Recognition of an archaeal MPN domain by a nanobody

A phenylalanine stands on a helix of the target, an MPN domain-containing protein from Archaea, and offers a binder the flat face of its ring. Nearby lie the edge of a strand, a lysine next to an aspartate, and several loop residues. The binder is a nanobody of 126 residues. Every structure and every effect on binding described here is a computational prediction, and none is a measurement.

Target sequence: MSWKIKKNVLDSILAFSKSFYPNEFSALLFCDLDTHVIKDIYFLPGTYSNDHSAYLRLDLAPMSLSLVGSIHSHPTGKGKPSLADLNFFSSKDINIITYFPFCLDCYECYNSKGEKISLEIVD

Starting nanobody: EVQLVESGGGLVQAGDSLRLSCTASGRISVPAQFAWFRQAPGKEREFVSVIVWLIGTADYADSVRGRFSISADSAKNTVYLQMNSLKPEDTAVYYCAVNTRGRISFEAEEELYDHWGQGTQVTVSS

Predicted starting complex, target first:
């Protein structure tokens, strides 16, 4: 099953990534349980440095069956995940990396195994 | 603490336009989203429009899509609702609300919003 995301959600994560530059932006992604459309962005309080381990503080994130993914931005480099990214991807079904300069197609999506996957944009 | 004051309501004729303003006092932490809700006499309060603060992505209820436009001026701490082609069915008290809790959602859920204005009356005569 391919993942779907609302257009206004994707536009928002790209815009937030651009707004946070040169700092990393990170958030969790929630879906509708019936449609599997990603519809909510949950910001983690205390987003800090470029250290990826700090931006995913699970003790602050709500636990829910609708929590399906993550998003974080790369202020340098492209959308390739680091080893730390791959470790955090393993608990999520879909992981989005946005990358500089945060254009409309400046993102890559990965499954829990770190393999590239496609994302369908819906209204 | 954030306080919201709506203005710009009034009595107009069908087909007219109005612009509502919602001015926030105090600092608005990122992320935040503002919404307009409305409540007609004898009805439940309903979602009208939402905008994500500072980045400007927006959405609308189907009943107002194409007629209403939401915008923001961060320098003035103000969100606007431009209401064009008004109909008698748009008659309601319009409420501004803000969600500062760290969750951004384009769903029409009142529970997302932690601060509310007192409302401004819009009356559209036929």
């Amino acid at each position: 099953m391919s993942w779907k995301i609302k257009k206004n959600v994707l536009d928002s994560i790209l815009a937030f990534s651009k707004s946070f530059y040169p700092n990393e932006f990170s958030a969790l992604l929630f879906c509708d349980l019936d449609t599997h459309v990603i519809k909510d962005i949950y910001f983690l309080p205390g987003t800090y440095s470029n250290d990826h381990s700090a931006y995913l503080r699970l003790d602050l994130a709500p636990m829910s069956l609708s929590l399906v993914g993550s998003i974080h931005s790369h202020p340098t480099g492209k959308g390739k995940p680091s080893l730390a990214d791959l470790n955090f991807f393993s608990s999520k079904d879909i992981n989005i990396i946005t990358y500089f300069p945060f254009c409309l197609d400046c993102y890559e999506c990965y499954n829990s195994k770190g393999e590239k996957i496609s994302l369908e944009i819906v209204d | 603490e954030v306080q919201l004051v709506e203005s710009g309501g009034g009595l107009v004729q069908a087909g007219d336009s109005l612009r509502l303003s919602c001015t926030a006092s105090g600092r608005i932490s990122v992320p935040a989203q503002f919404a307009w809700f409305r409540q007609a006499p004898g009805k439940e309060r309903e979602f009208v429009s939402v905008i994500v603060w500072l980045i400007g992505t927006a959405d609308y209820a189907d009943s107002v899509r194409g007629r209403f436009s939401i915008s923001a001026d961060s320098a003035k701490n103000t969100v606007y609702l431009q209401m064009n082609s008004l109909k008698p069915e748009d008659t309601a008290v319009y409420y501004c609300a803000v969600n500062t809790r760290g969750r951004i959602s384009f769903e029409a859920e009142e529970e997302l919003y932690d601060h509310w204005g007192q409302g401004t009356q819009v009356t559209v005569s036929s």

Residues are numbered sequentially along each chain, without an antibody numbering scheme. At the start, the nanobody's CDR2 covers the target helix: V52 lies on the phenylalanine, F16, while I55 spans S12, A15 and F16, and T57 and D59 form hydrogen bonds to S12 and N8. CDR3 follows the target strand, with G102 and I104 pairing backbone to backbone with F43 and I41. Its F106 rests on the target's N8 and V9, and its R103 and E107 form salt bridges to D40 and K6. In CDR1, P31 meets the target's F43.

Each step makes substitutions in the nanobody and is compared with the parent sequence, the best design up to that point.

With V30W in CDR1 and F106N in CDR3, predicted binding comes out far weaker than for the parent sequence. No reliable pose emerges. In the parent, V30 only grazes the target's F16, whereas F106 lies against N8 and V9. A small amide probably cannot replace that ring, although the bulk of tryptophan could also be responsible. The parent stays.

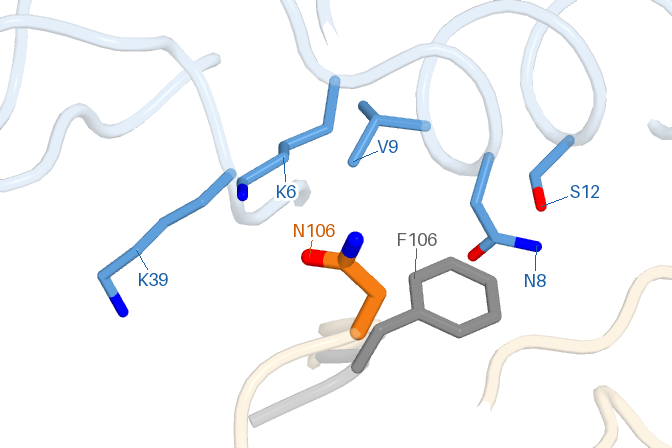
F106N near target residues K6, N8, V9, S12 and K39, with the old side chain gray, the new one orange and the target's residues blue. Each close-up shows one of several predicted models, with close polar atoms joined by dashes; only those that persist from model to model count as bonds in the text.

Applied to CDR2, V52N and A58T are predicted to be strongly detrimental, and the parent is kept. N52 still lies on the target's F16, which the nanobody's L54 now also reaches, and position 58 has no lasting contact before or after. The contact is thus preserved but its chemistry changes: an amide against a phenyl ring may give up water without finding a good hydrogen-bonding partner.

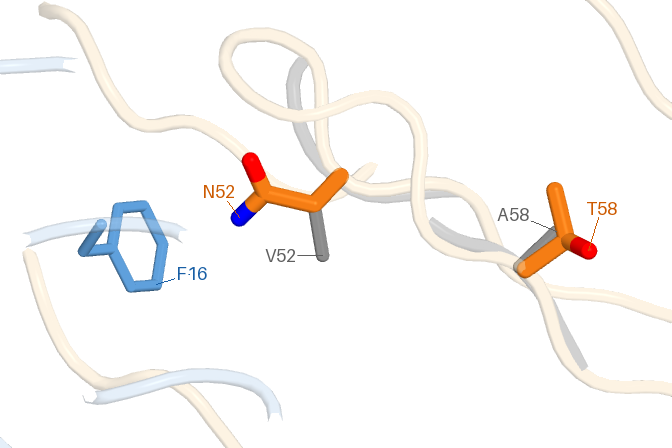
V52N and A58T with the target's F16, the old binder superimposed on the new pose.

Following S105W and F106Y in CDR3, computed binding is greatly reduced, and the variant is dropped. It has no dependable placement on the target. Tryptophan removes the small hydroxyl that bonds to the target's D40, and tyrosine adds a hydroxyl to the ring beside N8 and V9. Either could crowd this stretch of the interface.

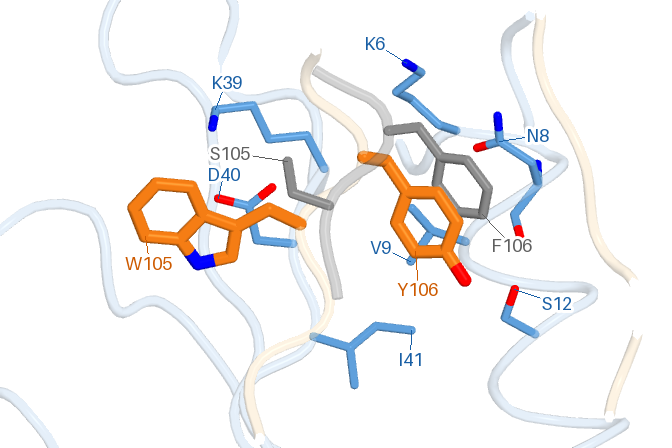
F106Y and S105W, superimposed on the earlier pose, with target residues K6, N8, V9, S12, K39, D40 and I41.

With I55Y and F106S, modelled binding falls far below that of the parent, which remains in place. The complex cannot be located with confidence. Two hydrophobic contacts with the target helix are altered together: the isoleucine over S12, A15 and F16 becomes a larger ring, and the phenylalanine on N8 and V9 shrinks to serine. Their separate costs are unknown.

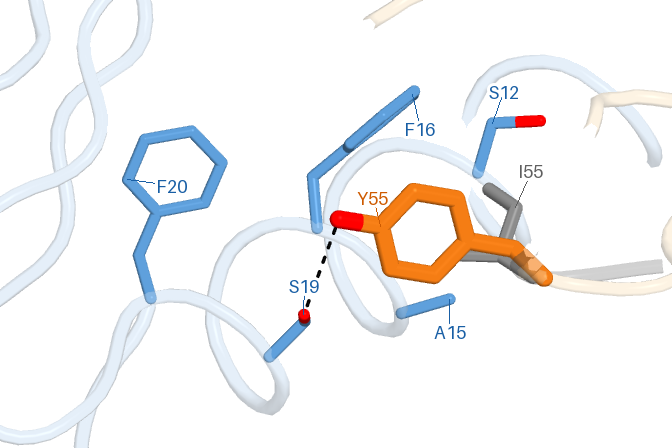
I55Y beside target residues S12, A15, F16, S19 and F20.

The pair S105R and F106Y is predicted to be very harmful to binding and is not retained. Again the pose is undetermined. Arginine might seem a natural partner for the target's D40, but it is much longer than the serine that bonds there. Since both variants at position 105 so far include F106Y, the tyrosine could account for both results.

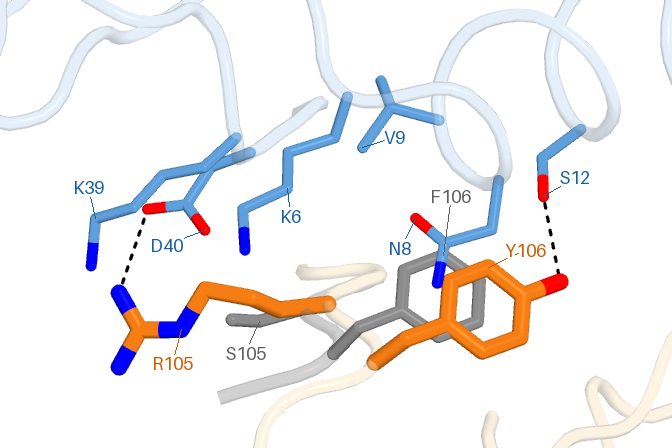
F106Y and S105R among target residues K6, N8, V9, S12, K39 and D40.

Following V30G and P31G in CDR1, predicted binding is enhanced, and this variant becomes the parent sequence. The proline's contact with the target's F43 fades to a light touch. G30 skims F16, G31 skims F43, and both come near Y48. Such faint contacts do not explain the gain. Glycine permits backbone angles that valine and proline cannot adopt, so the loop may settle more easily beside the target.

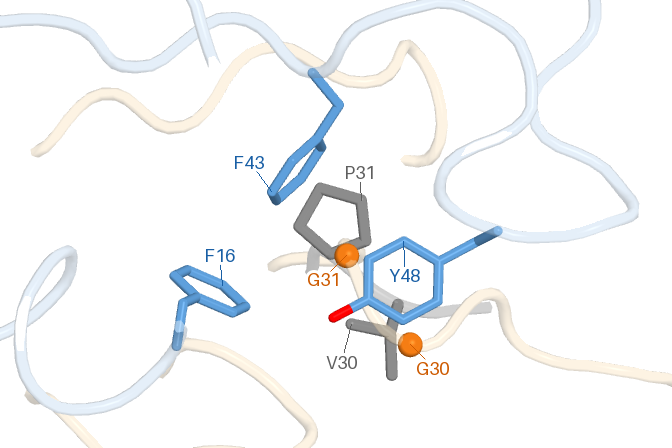
P31G and V30G with target residues F16, F43 and Y48.

With I28N, S29L and I55S, computed binding is much weaker than for the new parent, so all three are discarded. The nanobody shifts on the target, and neither CDR1 position holds a steady contact. S55 forms a hydrogen bond to the target's S12 but gives up the isoleucine's cover of A15 and F16. The nanobody's L54 comes onto F16, while its D59 loses the bond to N8. One new hydrogen bond appears to be poor compensation for the lost hydrophobic surface.

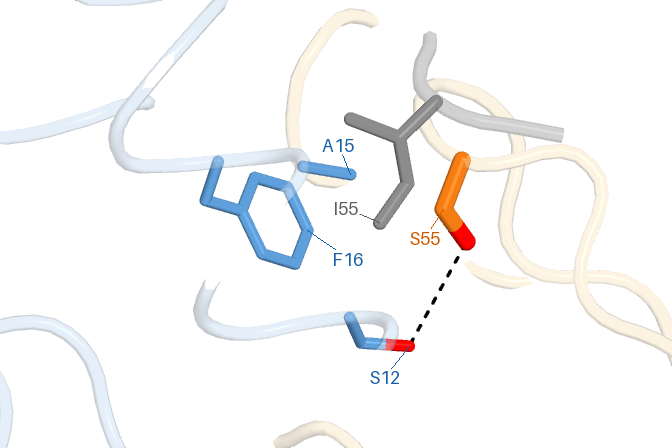
I55S next to target residues S12, A15 and F16.

Applied together, G31K and R103F are predicted to be detrimental, and the parent stands. The pose moves, bringing K31 against the target's F43 and the nanobody's R101 against L60. F103 spreads over the target's F30, D40, Y42, A61, P62 and L65, but the arginine's salt bridge to D40 is gone. Broader contact need not be better contact, perhaps because it leaves a carboxylate beside a ring or displaces the rest of the binder.

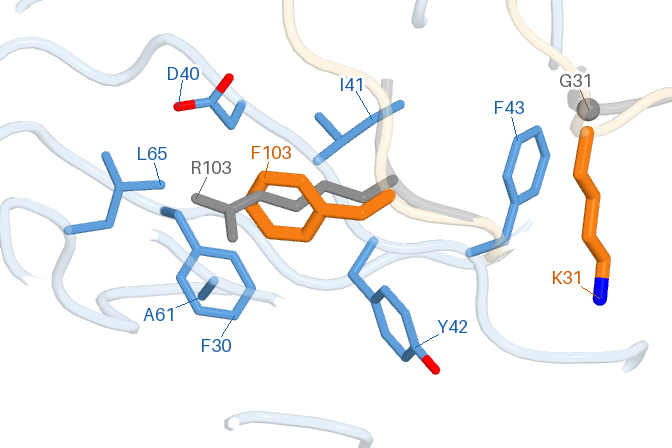
R103F and G31K with target residues F30, D40, I41, Y42, F43, A61 and L65.

Following G31P and G102I, modelled binding is reduced, and neither substitution is kept. The restored proline lies on the target's F16, F43 and Y48. I102 keeps the backbone hydrogen bond to F43 and adds contacts with Y42 and L58, but the nanobody's I104 loses the hold it has on F43 in the parent. Filling the two glycine positions may stiffen the loops or push this neighbor out of place.

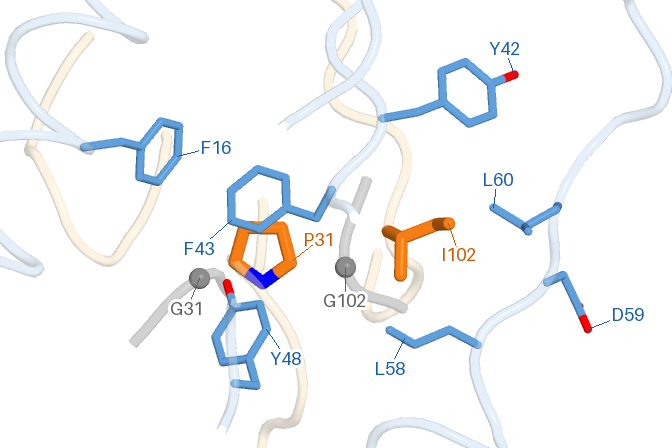
G102I and G31P among target residues F16, Y42, F43, Y48, L58, D59 and L60.

With R101G and I104F in CDR3, predicted binding is far weaker, and the parent continues unchanged. No trustworthy pose is found. R101 only brushes the target's A54 and R57, whereas I104 bonds to the backbone of I41 and fits against I41 and F43. A phenyl ring may be too large for that space, though a glycine at 101 could also loosen the loop.

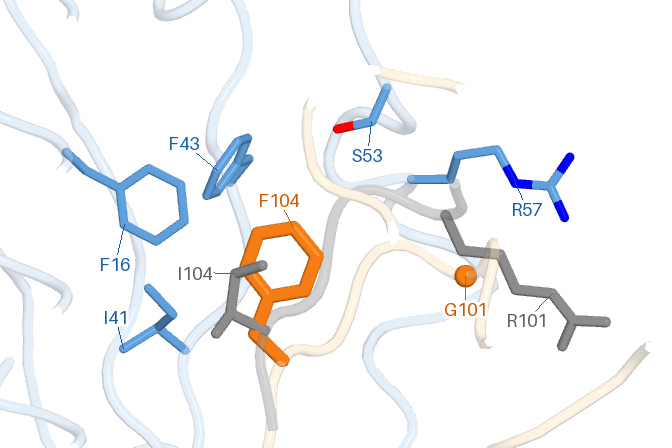
I104F and R101G with target residues F16, I41, F43, S53 and R57.

The combination of S29Y, G31L and S105H is predicted to be highly detrimental and is set aside. The model gives no firm arrangement of the chains. All three substitutions enlarge small residues, two at the fringe near the target's Y48 and F43 and one bonded to D40. Position 105 has now fared badly with a larger side chain even with the nanobody's F106 intact, but the CDR1 changes prevent a clean attribution.

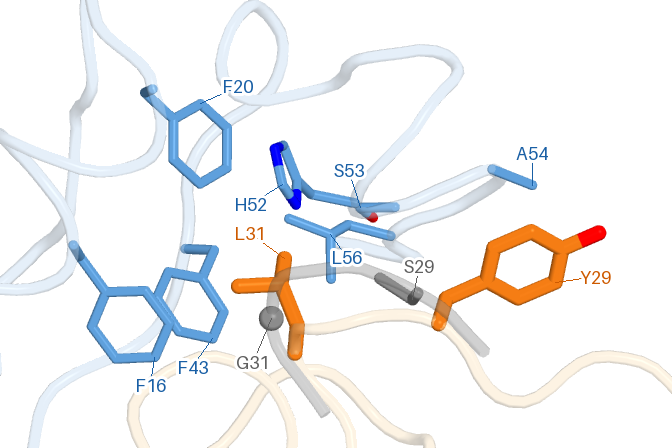
G31L and S29Y near target residues F16, F20, F43, H52, S53, A54 and L56.

Following G31L, G102L and F106L, computed binding drops steeply, and the parent is retained. The binding geometry is left unresolved. Leucine adds bulk at two glycines near the target's F43 and removes the flat ring from N8 and V9. The result suggests that hydrophobic character alone is insufficient where shape matters.

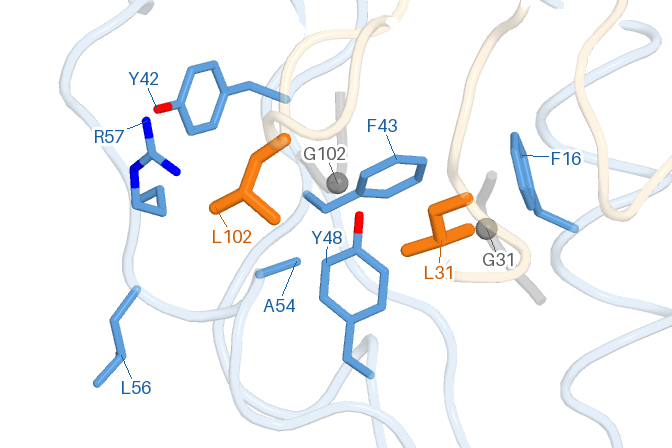
G102L and G31L with target residues F16, Y42, F43, Y48, A54, L56 and R57.

With S29V, G31S and F106I, binding is expected to be far weaker than for the parent, and the variant goes no further. It too lacks a credible pose. The CDR1 changes are modest and affect residues that scarcely reach the target, which directs suspicion to position 106. Branched isoleucine may not cover the target's N8 and V9 as a ring does.

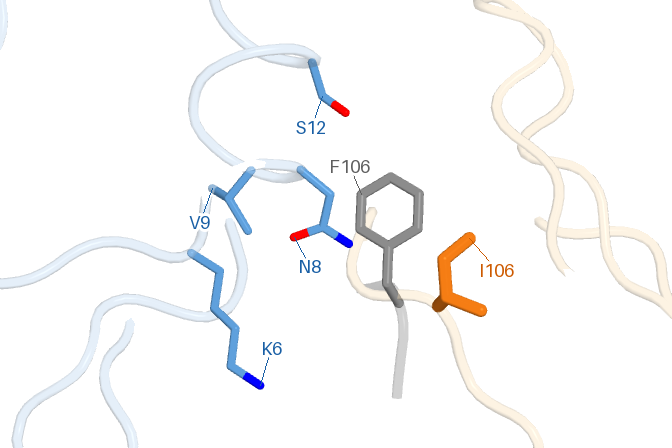
F106I beside target residues K6, N8, V9 and S12.

Applied to the parent, S29T, D59E and I104V are predicted to be strongly detrimental, and none is adopted. T29 has no steady contact, and the longer E59 merely approaches the target's N8, to which aspartate forms a hydrogen bond. V104 keeps its backbone bond and packing with the target's I41 and touches F16, but loses F43. New contacts from the nanobody's L54 to F16 and S105 to D40 do not make up the difference. Each substitution adds or removes just one carbon, so side-chain length seems to matter here.

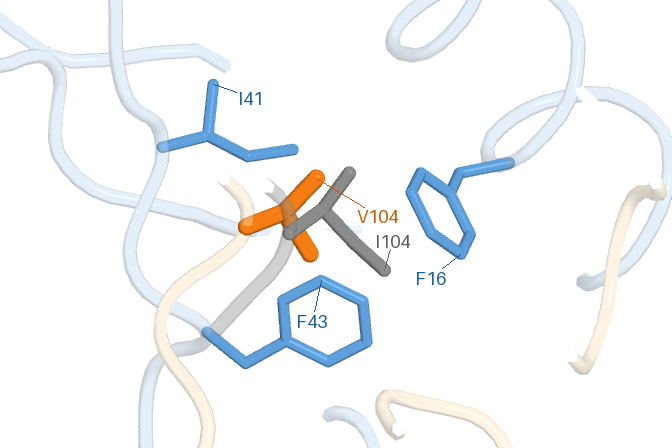
I104V with target residues F16, I41 and F43.

Following R103I and E109R in CDR3, predicted binding is enhanced, and both enter the parent sequence. I103 lies on the target's F30 and Y42, giving up a salt bridge to D40 but also removing a positive charge from beside K39. R109, replacing a glutamate that hardly reaches the target, takes over the bridge to D40, bonds to the backbone of L60 and rests on P62. The nanobody's E107 switches its salt bridge from K6 to K39, and its R101 and L112 meet L60. The pair seems to work by a division of labor, with D40 keeping a partner as it does not with R103F.

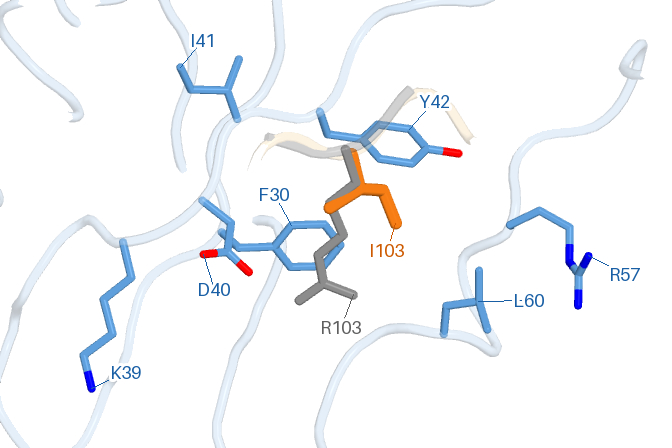
R103I among target residues F30, K39, D40, I41, Y42, R57 and L60.

With G31L, I103E and E107L, modelled binding comes out far weaker than for this parent, which is kept. No convincing complex forms in the prediction. Glutamate puts a negative charge where isoleucine meets the target's F30 and Y42, close to the acidic D40, and L107 cannot pair with K39. Both are plausible costs, as is the added bulk at 31.

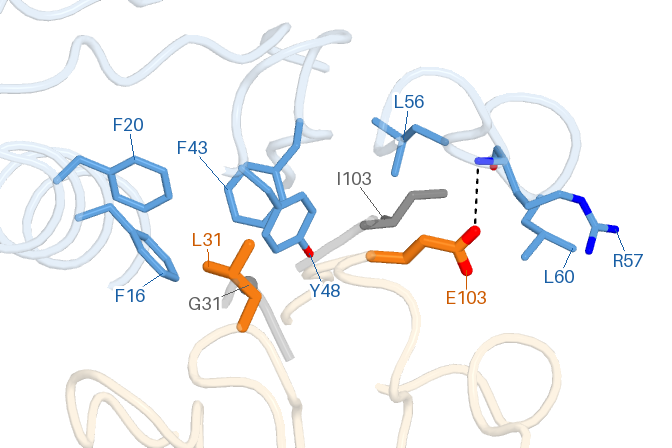
I103E and G31L with target residues F16, F20, F43, Y48, L56, R57 and L60.

Applied to CDR2, I55V, T57V and A58S are predicted to be beneficial, and all three are carried forward. V55 keeps the target's A15 and F16 covered while releasing S12. V57 lies on N8, as the threonine now does, and also reaches D11; position 58 still has no stable contact. The nanobody's I104 gains contact with F16. Compact nonpolar side chains may let both loops seat more closely on the helix, although no one substitution can be credited.

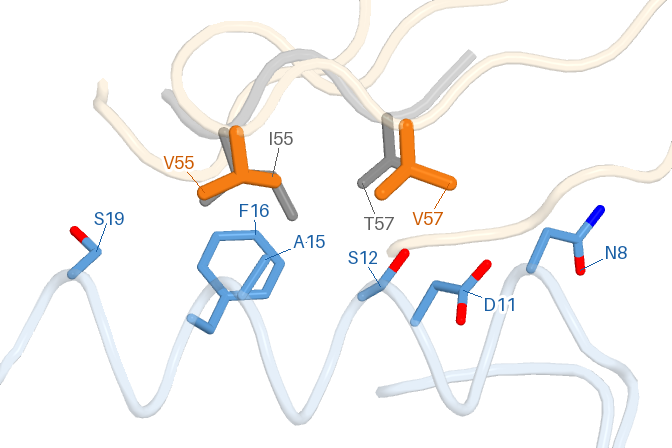
I55V and T57V along target residues N8, D11, S12, A15, F16 and S19.

Following I104Y and E107Q, computed binding is sharply reduced, and the parent is unchanged. The pose becomes uncertain. Tyrosine must fit where isoleucine nestles among the target's F16, I41 and F43, and glutamine removes the charge that pairs with K39, though also one that sits close to D40. As with phenylalanine at 104, crowding is a reasonable inference.

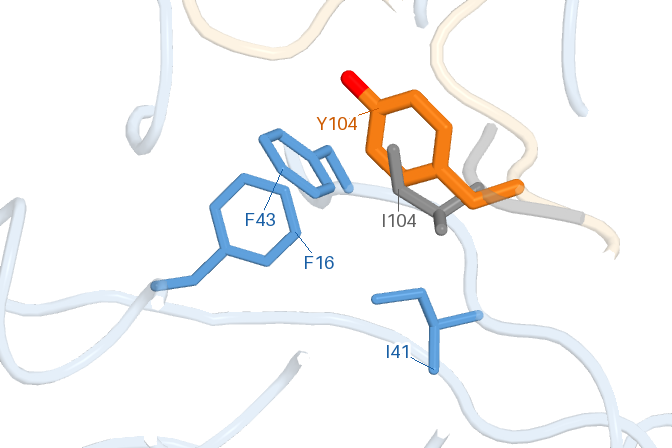
I104Y with target residues F16, I41 and F43.

The best design carries V30G, P31G, I55V, T57V, A58S, R103I and E109R. It is predicted to bind far better than the starting nanobody, and its interface is modelled with confidence.

Final nanobody: EVQLVESGGGLVQAGDSLRLSCTASGRISGGAQFAWFRQAPGKEREFVSVIVWLVGVSDYADSVRGRFSISADSAKNTVYLQMNSLKPEDTAVYYCAVNTRGIISFEAREELYDHWGQGTQVTVSS

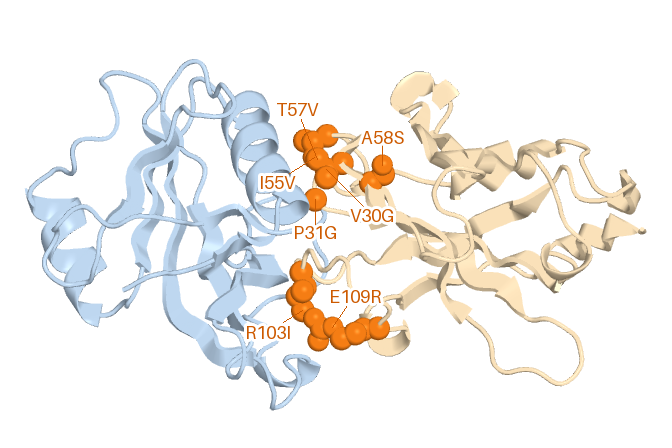
The final complex, with the target pale blue, the binder pale orange and the side chains that differ from the start as orange spheres.

The predictions favor a binder that surrounds the target's F16 with compact aliphatic side chains: valine at 52 and 55, and isoleucine at 104, which also fits against I41 and F43. Along the same helix they favor valine at 57, an aspartate at 59 bonded to N8, and phenylalanine at 106 on N8 and V9. Every variant that replaces this ring loses its pose, although each carries other substitutions too.

At the target strand, the favored binder pairs its backbone at G102 and I104 with F43 and I41 and places isoleucine at 103 on Y42. It meets D40 with S105 and R109, pairs E107 with K39, and gathers R101, I103 and L112 around L60. Its CDR1 stays small and flexible at 30 and 31.

The predictions disfavor polar residues at 52 and 55, rings at 104, added bulk at 31, 102 and 105, and changes that leave the target's D40 or K39 without a charged partner. These preferences are inferred from grouped substitutions, but together they suggest that this surface rewards side chains of the proper size and charge more than it rewards additional contacts.